Designing an antibody Fv against the Coccidioides immitis heat-stable 19 kDa antigen

The site considered here on the heat-stable 19 kDa antigen of Coccidioides immitis posed a problem of polar recognition. It consisted mostly of loops, with acidic and small polar residues around a few hydrophobic side chains, so a binder had to compensate for the water it displaced. All structures and outcomes described here were computed, and none was measured.

Target sequence: TPLASTTDLSYDTHYDDPSLALSGVTCSDGDNGMITKGYNTAGEIPNYPHVGGAFTVETWNSPNCGKCYKVTYNAKTIFLTAIDHSNSGFNIAKKSMDVLTNGRAEELGRIKVTYEEVASSLCGLK

Starting design: VH: QVQLVQSGAEVKKPGASVKVSCKAFGYTFTLHAIHWVRQAPGQGLEWVGWINPKNGQTRYAQKFQGRVTMTRDTSISTAYMELSRLRSDDTAVYYCARSARLHPYRLESWGQGTMVTVSS VL: DIQMTQSPSSVSASVGDRVTIACQASQYIVDLLNWYQQRPGKAPQLLIYAADKLQSGVPSRFSGSGSGTDFTLTINSLQPEDFATYYCQQFLSILLTFGGGTKLEIK

Predicted structure:
């Protein structure tokens, strides 16, 4: 039994814009998309700014769109909503990584985190 | 290699319907949206709509609501566009285009086009 | 629907020239705009996506810029193969629209 799943996490300030249109991300529409769930911009997502790309979102309309991940770094935890594809690990709003790293996102650039998929209600989705 | 091969040219009378096919090769058909775009002779590009081949979900430009139907047959990797109640200003080349895998509105690969002529 | 207005409708230029083509959206679209090139008798090809990102295989003489409502495609050092019609396309709305096109002709 694995202890906990680990992966990389980095930031992209693209996700920090609350007006980011969700038609421009991988989890745009389709049955599983964020627009279909009722959200048109990143700022409308309930747990904004804890949004970004996840390696688990492999294609448009992925069943993993909108999934909630509990992400932990050095005993700090965020609940991340997956809205986009990432080639490796998680790629999230800088504000969200700053919460996780006590303001050191830019300094660190890329970190190792542990993660676990959790109920979407923990990200404020139904 | 990605390739979209469309059915041949059609000549139709006003009031008829036309169904254009678009057969996909070289990729997993259900993972990419298929768009239809037309171009009247000497004119610009006009988006008609798109289909999600996995589940058949469609969206159409307002101009074509009620006259266009987009379908697909996943067993033969083929998308279809049917346009009804044709009129002379529907004369155009009709293209199918495949989206990027991650970005459904980025039209990366295009079919060769199908000329549909509507004449009395 | 979001209207996309391109200008000019046509431009004459010589090989080696720098050409700028404009596209204006009827409402704010962030950077959600693609550019396509269509050579005579051919299907369109994607050049630039998300306003300023070059599609794979597109020469670096092509560049895009702009955000909001005003967008520009620039061709530096025009080549013979660049004589074509160029279309912008918005994707803020899932109901896509194209601009009317700009035909680039050899002088």
């Amino acid at each position: 039994t694995p202890l906990a799943s680990t992966t990389d996490l980095s930031y992209d300030t693209h996700y920090d814009d609350p007006s980011l249109a969700l038609s421009g991300v991988t989890c745009s529409d389709g049955d599983n998309g964020m627009i279909t769930k009722g959200y048109n911009t990143a700022g409308e997502i309930p747990n904004y700014p804890h949004v970004g790309g996840a390696f688990t979102v492999e294609t448009w309309n992925s069943p993993n769109c909108g999934k909630c991940y509990k992400v932990t770094y050095n005993a700090k935890t965020i609940f991340l909503t997956a809205i986009d594809h990432s080639n490796s690990g998680f790629n999230i709003a800088k504000k969200s990584m700053d919460v996780l790293t006590n303001g050191r996102a830019e300094e660190l650039g890329r970190i190792k985190v542990t993660y676990e998929e959790v109920a979407s209600s923990l990200c404020g989705l139904k | 290699q990605v390739q979209l091969v469309q059915s041949g040219a059609e000549v139709k009378k006003p009031g008829a319907s036309v169904k254009v096919s678009c057969k996909a090769f070289g990729y997993t058909f259900t993972l990419h949206a298929i768009h239809w775009v037309r171009q009247a002779p000497g004119q610009g590009l006009e988006w008609v709509g798109w289909i999600n081949p996995k589940n058949g979900q469609t969206r159409y430009a307002q101009k074509f609501q009620g006259r266009v139907t987009m379908t697909r047959d996943t067993s033969i990797s083929t998308a279809y566009m049917e346009l009804s109640r044709l009129r002379s200003d529907d004369t155009a080349v009709y293209y199918c285009a495949r989206s990027a895998r991650l970005h459904p509105y980025r039209l990366e690969s295009w079919g060769q086009g199908t000329m549909v002529t509507v004449s009395s | 629907d979001i209207q996309m207005t391109q200008s000019p409708s046509s431009v004459s230029a010589s090989v080696g020239d720098r050409v700028t083509i404009a596209c204006q959206a009827s409402q704010y679209i962030v950077d959600l705009l693609n550019w396509y090139q269509q050579r005579p008798g051919k299907a369109p090809q994607l050049l630039i996506y998300a306003a300023d990102k070059l599609q794979s295989g597109v020469p670096s003489r092509f560049s895009g810029s702009g955000s909001g409502t005003d967008f520009t495609l620039t061709i530096n050092s025009l080549q013979p193969e660049d004589f074509a019609t160029y279309y912008c396309q918005q994707f803020l709305s899932i109901l896509l629209t194209f601009g009317g096109g700009t035909k680039l002709e050899i002088k």

Numbering is sequential along each chain, and binder residues are marked VH or VL. Each mutant was made from the working design, the best so far, and compared with it.

The first mutant combined VH p.Ala33Glu + VH p.Gln57Lys + VL p.Phe91Glu. The alanine had rested against target Trp60 and the glutamine against target Gly30, while the phenylalanine had made a backbone hydrogen bond to target Ser23. The combination was computed to be strongly unfavorable. No reliable pose emerged. Placing a charge beside the tryptophan may have been costly, but the mutations could not be judged separately.

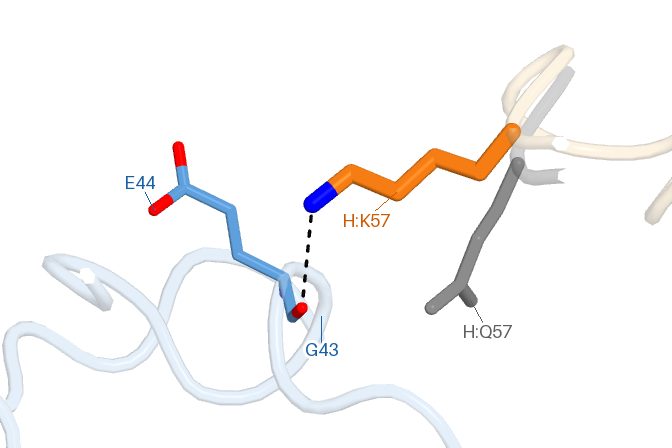
VH p.Gln57Lys is shown with target Gly43 and Glu44, with the old side chain gray, the new one orange and target residues blue. Here and below, any dashes link polar atoms that lie close in one sampled model; the text follows the consensus of the predictions, so the two can differ.

VH p.Arg101Thr + VH p.Pro104Leu + VH p.Tyr105Asn altered CDR-H3. The arginine had touched target Thr59 and hydrogen-bonded to the backbone of target Glu58 and Trp60. The proline had lain against target Trp60, and the tyrosine had hydrogen-bonded to target Asp29. This mutant was also computed to be highly unfavorable. It could not be placed with confidence, perhaps because so much of the loop changed at once.

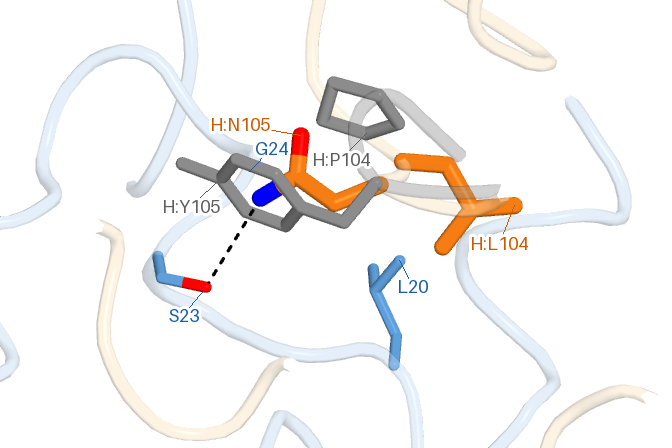
VH p.Pro104Leu + VH p.Tyr105Asn appear with target Leu20, Ser23 and Gly24.

In VH p.Gln57Asn + VH p.Arg101Lys + VH p.Tyr105Phe, close chemical relatives replaced the residues touching target Gly30, Glu58 through Trp60, and Asp29, respectively. The computed effect was strongly unfavorable. With no dependable pose, the loss could not be traced to any contact.

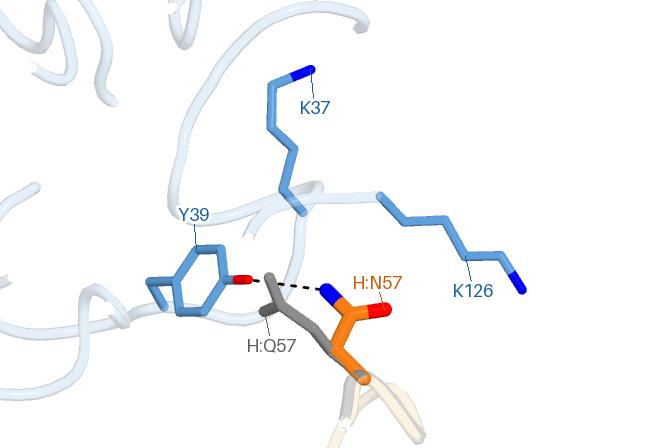
VH p.Gln57Asn is drawn with target Lys37, Tyr39 and Lys126.

VH p.Gln57Asn was then made alone, shortening the side chain beside target Gly30 by a methylene group. It was computed to be unfavorable by a wide margin. The pose was again uncertain, so this mutation could have sufficed to cause the preceding loss, although the glutamine's modest contact did not explain so large an effect.

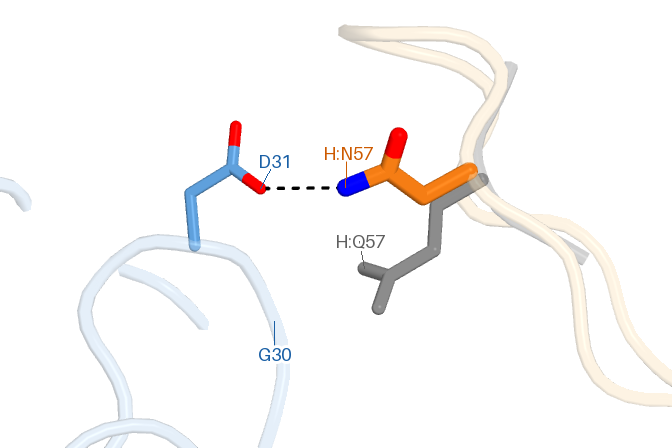
VH p.Gln57Asn is shown beside target Gly30 and Asp31.

Next came VH p.Asn55Ser + VH p.Arg101Lys + VH p.His103Arg. The asparagine, in CDR-H2, had hydrogen-bonded to target Asp31, the arginine had engaged target Glu58 through Trp60, and the histidine had only grazed target Gly24 and Thr26. The mutant was computed to be favorable and became the working design.

VH Arg103 now formed a salt bridge with target Asp84, hydrogen-bonded to target Thr26 and the Gly24 backbone, and lay along target Gly24 and Val25. VH Ser55 kept the bond to target Asp31, and VH Asn52 gained one there. VH Lys101 lost target Glu58 but kept the other contacts at that position. Elsewhere, VH Tyr105 met target Ser23, and VH Leu102 stopped packing against target Thr26. The new arginine's reach and charge offered the likeliest explanation, though this mutant did not isolate it.

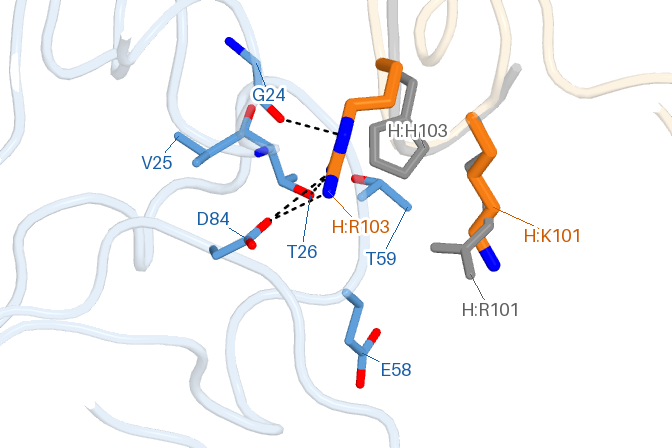
VH p.Arg101Lys + VH p.His103Arg appear with target Gly24, Val25, Thr26, Glu58, Thr59 and Asp84.

VH p.Gln57Asn + VH p.Pro104Ala + VL p.Phe91Tyr followed. In the working design, the glutamine touched target Gly30 and hydrogen-bonded to the target Asp31 backbone, the proline met target Trp60, and the phenylalanine made its backbone bond to target Ser23. The result was computed to be strongly unfavorable, with no trustworthy pose. Suspicion fell on VH Asn57, given its earlier effect alone.

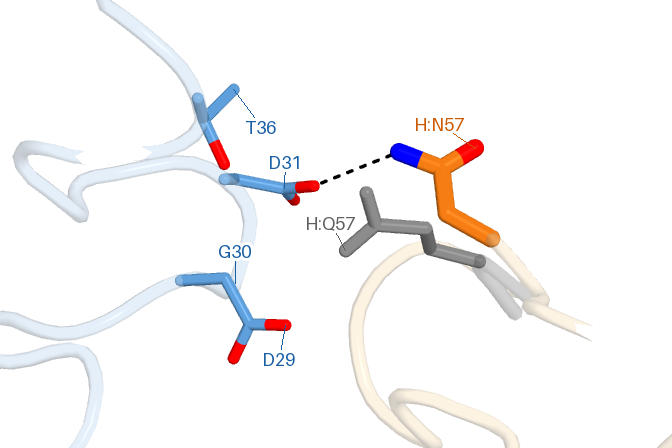
VH p.Gln57Asn is drawn with target Asp29, Gly30, Asp31 and Thr36.

VH p.Lys101Arg + VH p.Leu102Ser + VH p.Tyr105Ser returned to CDR-H3. The lysine had contacted target Thr59 and Trp60, and the tyrosine target Ser23 and Asp29. The leucine had rested against target Thr59 and His85 and made a backbone hydrogen bond to target Thr26. This set was computed to be highly unfavorable and left the pose unresolved. Since the starting design had accommodated VH Arg101, the bulk lost to the serines seemed the more plausible cause.

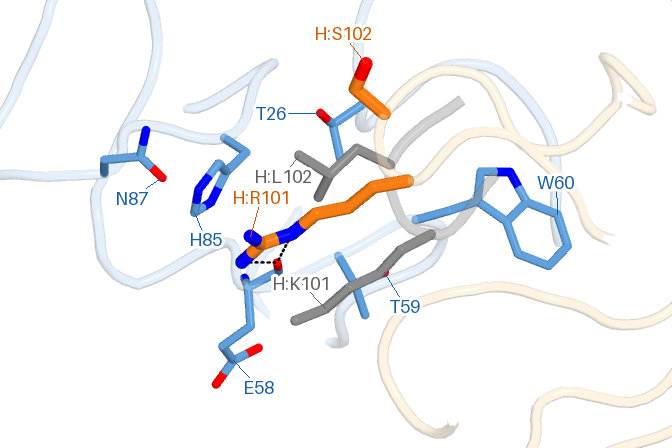
VH p.Lys101Arg + VH p.Leu102Ser are shown with target Thr26, Glu58, Thr59, Trp60, His85 and Asn87.

VH p.Tyr105His + VL p.Val30Thr + VL p.Ile94Leu involved both chains. The tyrosine had touched target Ser23 and hydrogen-bonded to target Asp29, the CDR-L1 valine had no lasting contact, and the CDR-L3 isoleucine had met target Ile35. Computed to be favorable, all three mutations were carried forward. VH His105 kept the bond to target Asp29, VL Leu94 reached both target Asp29 and Ile35, and VL Thr30 made no steady contact. VH Gln57 eased away from target Gly30, and VH Arg103 lost its packing against target Gly24. Leucine's different branching may have improved the fit, but credit belonged to the set.

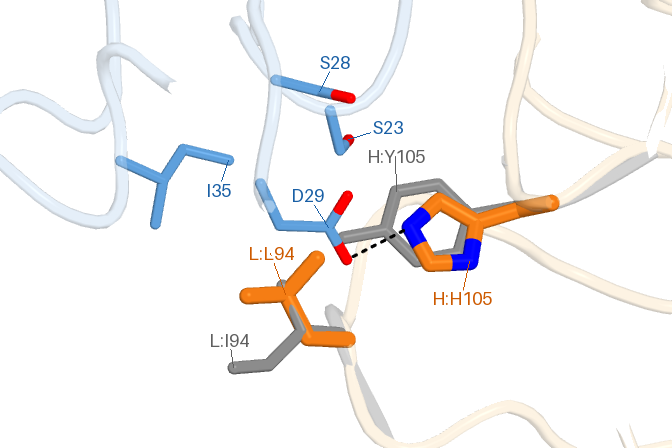
VH p.Tyr105His + VL p.Ile94Leu appear with target Ser23, Ser28, Asp29 and Ile35.

Another mutant carried VH p.Trp50Ser + VH p.Asn52Phe + VL p.Leu92Lys. The tryptophan had covered target Asp29 and Trp60, the asparagine had touched target Trp60 and hydrogen-bonded to target Asp31, and the leucine had made a backbone bond to target Ser23. It was computed to be unfavorable.

VH Ser50 had no stable contact, while VH Phe52 lay against target Asp29, Gly30 and Trp60. The bonds from VH positions 52 and 55 to target Asp31 disappeared, as did the contact between VH Ala33 and target Trp60. VL Lys92 kept its backbone bond and joined VL Leu32 against target Ala21, and VL Phe91 met target Gly24. The added packing apparently could not replace the large ring and the polar bonds.

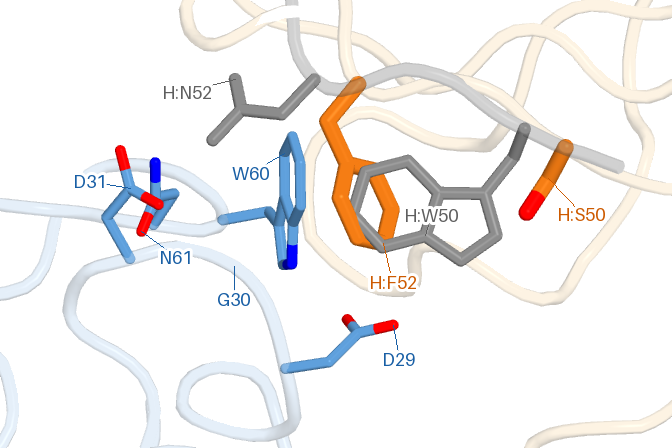
VH p.Trp50Ser + VH p.Asn52Phe are drawn with target Asp29, Gly30, Asp31, Trp60 and Asn61.

VH p.Pro104Ala, alone, removed the proline ring next to target Trp60. It was computed to be about neutral and was not kept. Alanine still touched that tryptophan, while VH Arg103 regained packing against target Gly24 and VH Trp50 lost target Asp29. A small nonpolar side chain seemed sufficient here.

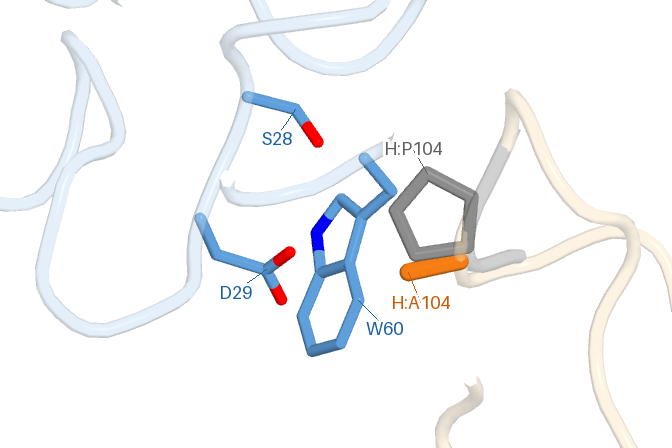
VH p.Pro104Ala is shown with target Ser28, Asp29 and Trp60.

VH p.His105Phe replaced a hydrogen-bonding partner of target Asp29. The computed effect was essentially neutral, and histidine stayed. Phenylalanine rested against target Ser23 and Asp29, while VH Trp50 lost contact with target Trp60. Ring packing could apparently stand in for the hydrogen bond.

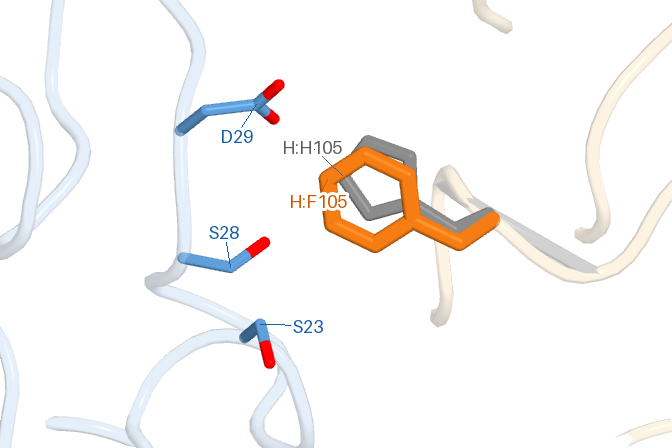
VH p.His105Phe appears with target Ser23, Ser28 and Asp29.

VH p.Arg106Ile changed a CDR-H3 residue with no persistent target contact. The mutation was computed to be favorable and entered the working design. Isoleucine made no steady contact either, though VL Leu32 gained target Gly24 and VH Leu102 lost target Thr59. These shifts did not explain the gain, and an indirect effect on loop shape remained a conjecture.

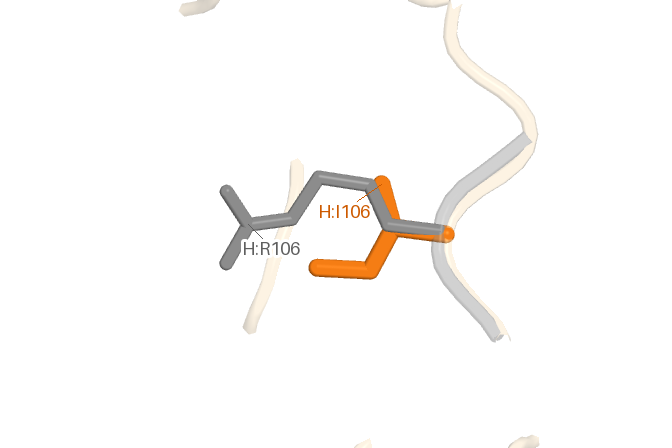
VH p.Arg106Ile is shown with no target residue near enough to draw.

VH p.Arg103Thr shortened the side chain that had spanned target Gly24, Val25 and Thr26 and paired with target Asp84. It was computed to be unfavorable. Threonine merely brushed target Ser23, supporting the inference that this position benefited from a length and charge that neither threonine nor the original histidine supplied.

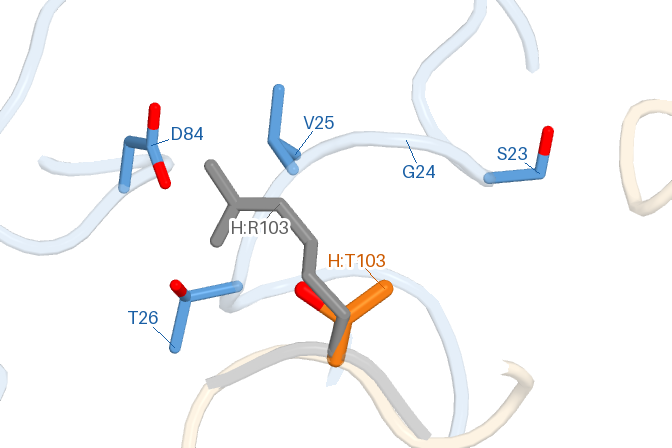
VH p.Arg103Thr is drawn with target Ser23, Gly24, Val25, Thr26 and Asp84.

VH p.Arg59His replaced the CDR-H2 residue that formed a salt bridge with target Asp29. This change was computed to be strongly unfavorable. Histidine held no lasting contact, VH Asn52 lost its bond to target Asp31, and VH Arg103 lost target Val25 and Thr26, although VH Leu102 regained target Thr59. Being shorter and mostly uncharged, histidine probably could not sustain an ion pair that helped position the wider interface.

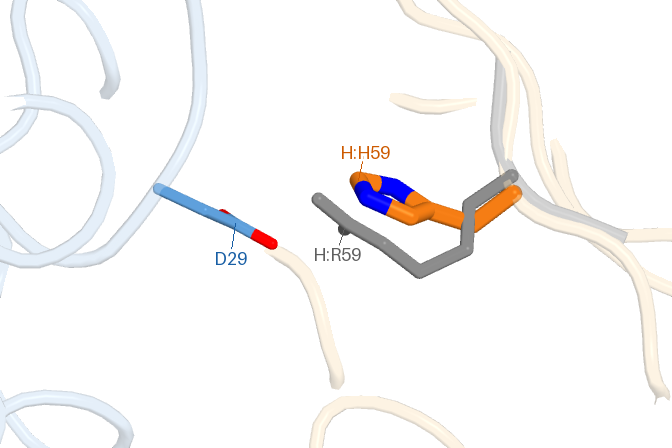
VH p.Arg59His is shown with target Asp29.

VH p.Gln57Thr altered a glutamine that by then only skimmed target Gly30 and Asp31. The mutant was computed to be unfavorable. Threonine scarcely reached target Asp31, VH Asn52 lost its bond there, and VL Leu94 lost target Asp29, while VH Leu102 regained target Thr59. As with asparagine, a shorter side chain may have disturbed how CDR-H2 sat against the target.

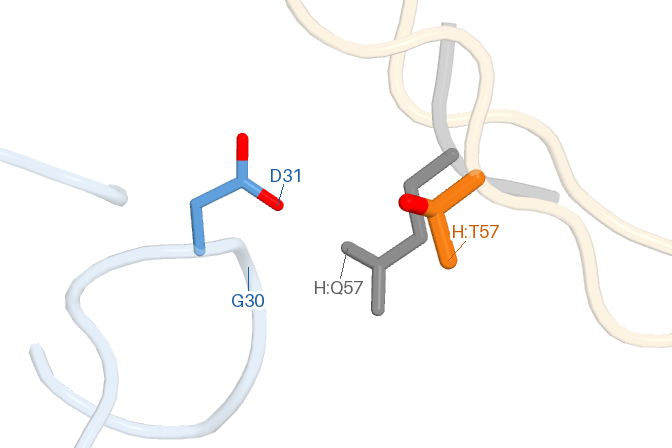
VH p.Gln57Thr appears with target Gly30 and Asp31.

The best design overall carried VH p.Asn55Ser + VH p.Arg101Lys + VH p.His103Arg + VH p.Tyr105His + VH p.Arg106Ile + VL p.Val30Thr + VL p.Ile94Leu. It was computed to be far more favorable than the start, with a confidently predicted interface.

Final design: VH: QVQLVQSGAEVKKPGASVKVSCKAFGYTFTLHAIHWVRQAPGQGLEWVGWINPKSGQTRYAQKFQGRVTMTRDTSISTAYMELSRLRSDDTAVYYCARSAKLRPHILESWGQGTMVTVSS VL: DIQMTQSPSSVSASVGDRVTIACQASQYITDLLNWYQQRPGKAPQLLIYAADKLQSGVPSRFSGSGSGTDFTLTINSLQPEDFATYYCQQFLSLLLTFGGGTKLEIK

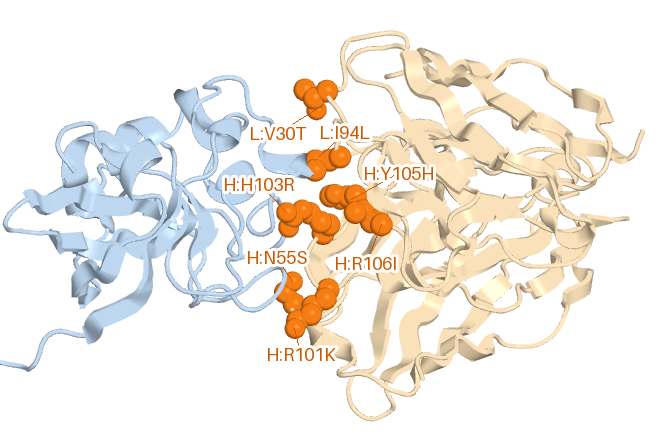
The whole final complex is shown with the target pale blue, the binder pale orange and the side chains that differ from the start as orange spheres.

The predictions favored long, positively charged side chains facing the target's aspartates, with VH Arg59 at target Asp29 and VH Arg103 at target Asp84. They also favored small hydrogen-bond donors at VH positions 52 and 55 for target Asp31, and a surround for target Trp60 built from VH Ala33, VH Trp50 and either proline or alanine at VH position 104. Histidine and phenylalanine served about equally at VH position 105, and isoleucine was preferred to arginine at VH position 106. Backbone hydrogen bonds from VH Lys101, VH Leu102, VL Phe91 and VL Leu92, with packing from VL Leu32 and VL Leu94, completed the modelled interface.

The clearest things to avoid were shortening either salt-bridging arginine and replacing VH Gln57, which mattered more than its light contacts suggested. Glutamate at VH position 33 or VL position 91, and serine in place of the bulky residues at VH positions 50, 102 and 105, also warranted caution, though these were tried only in combinations.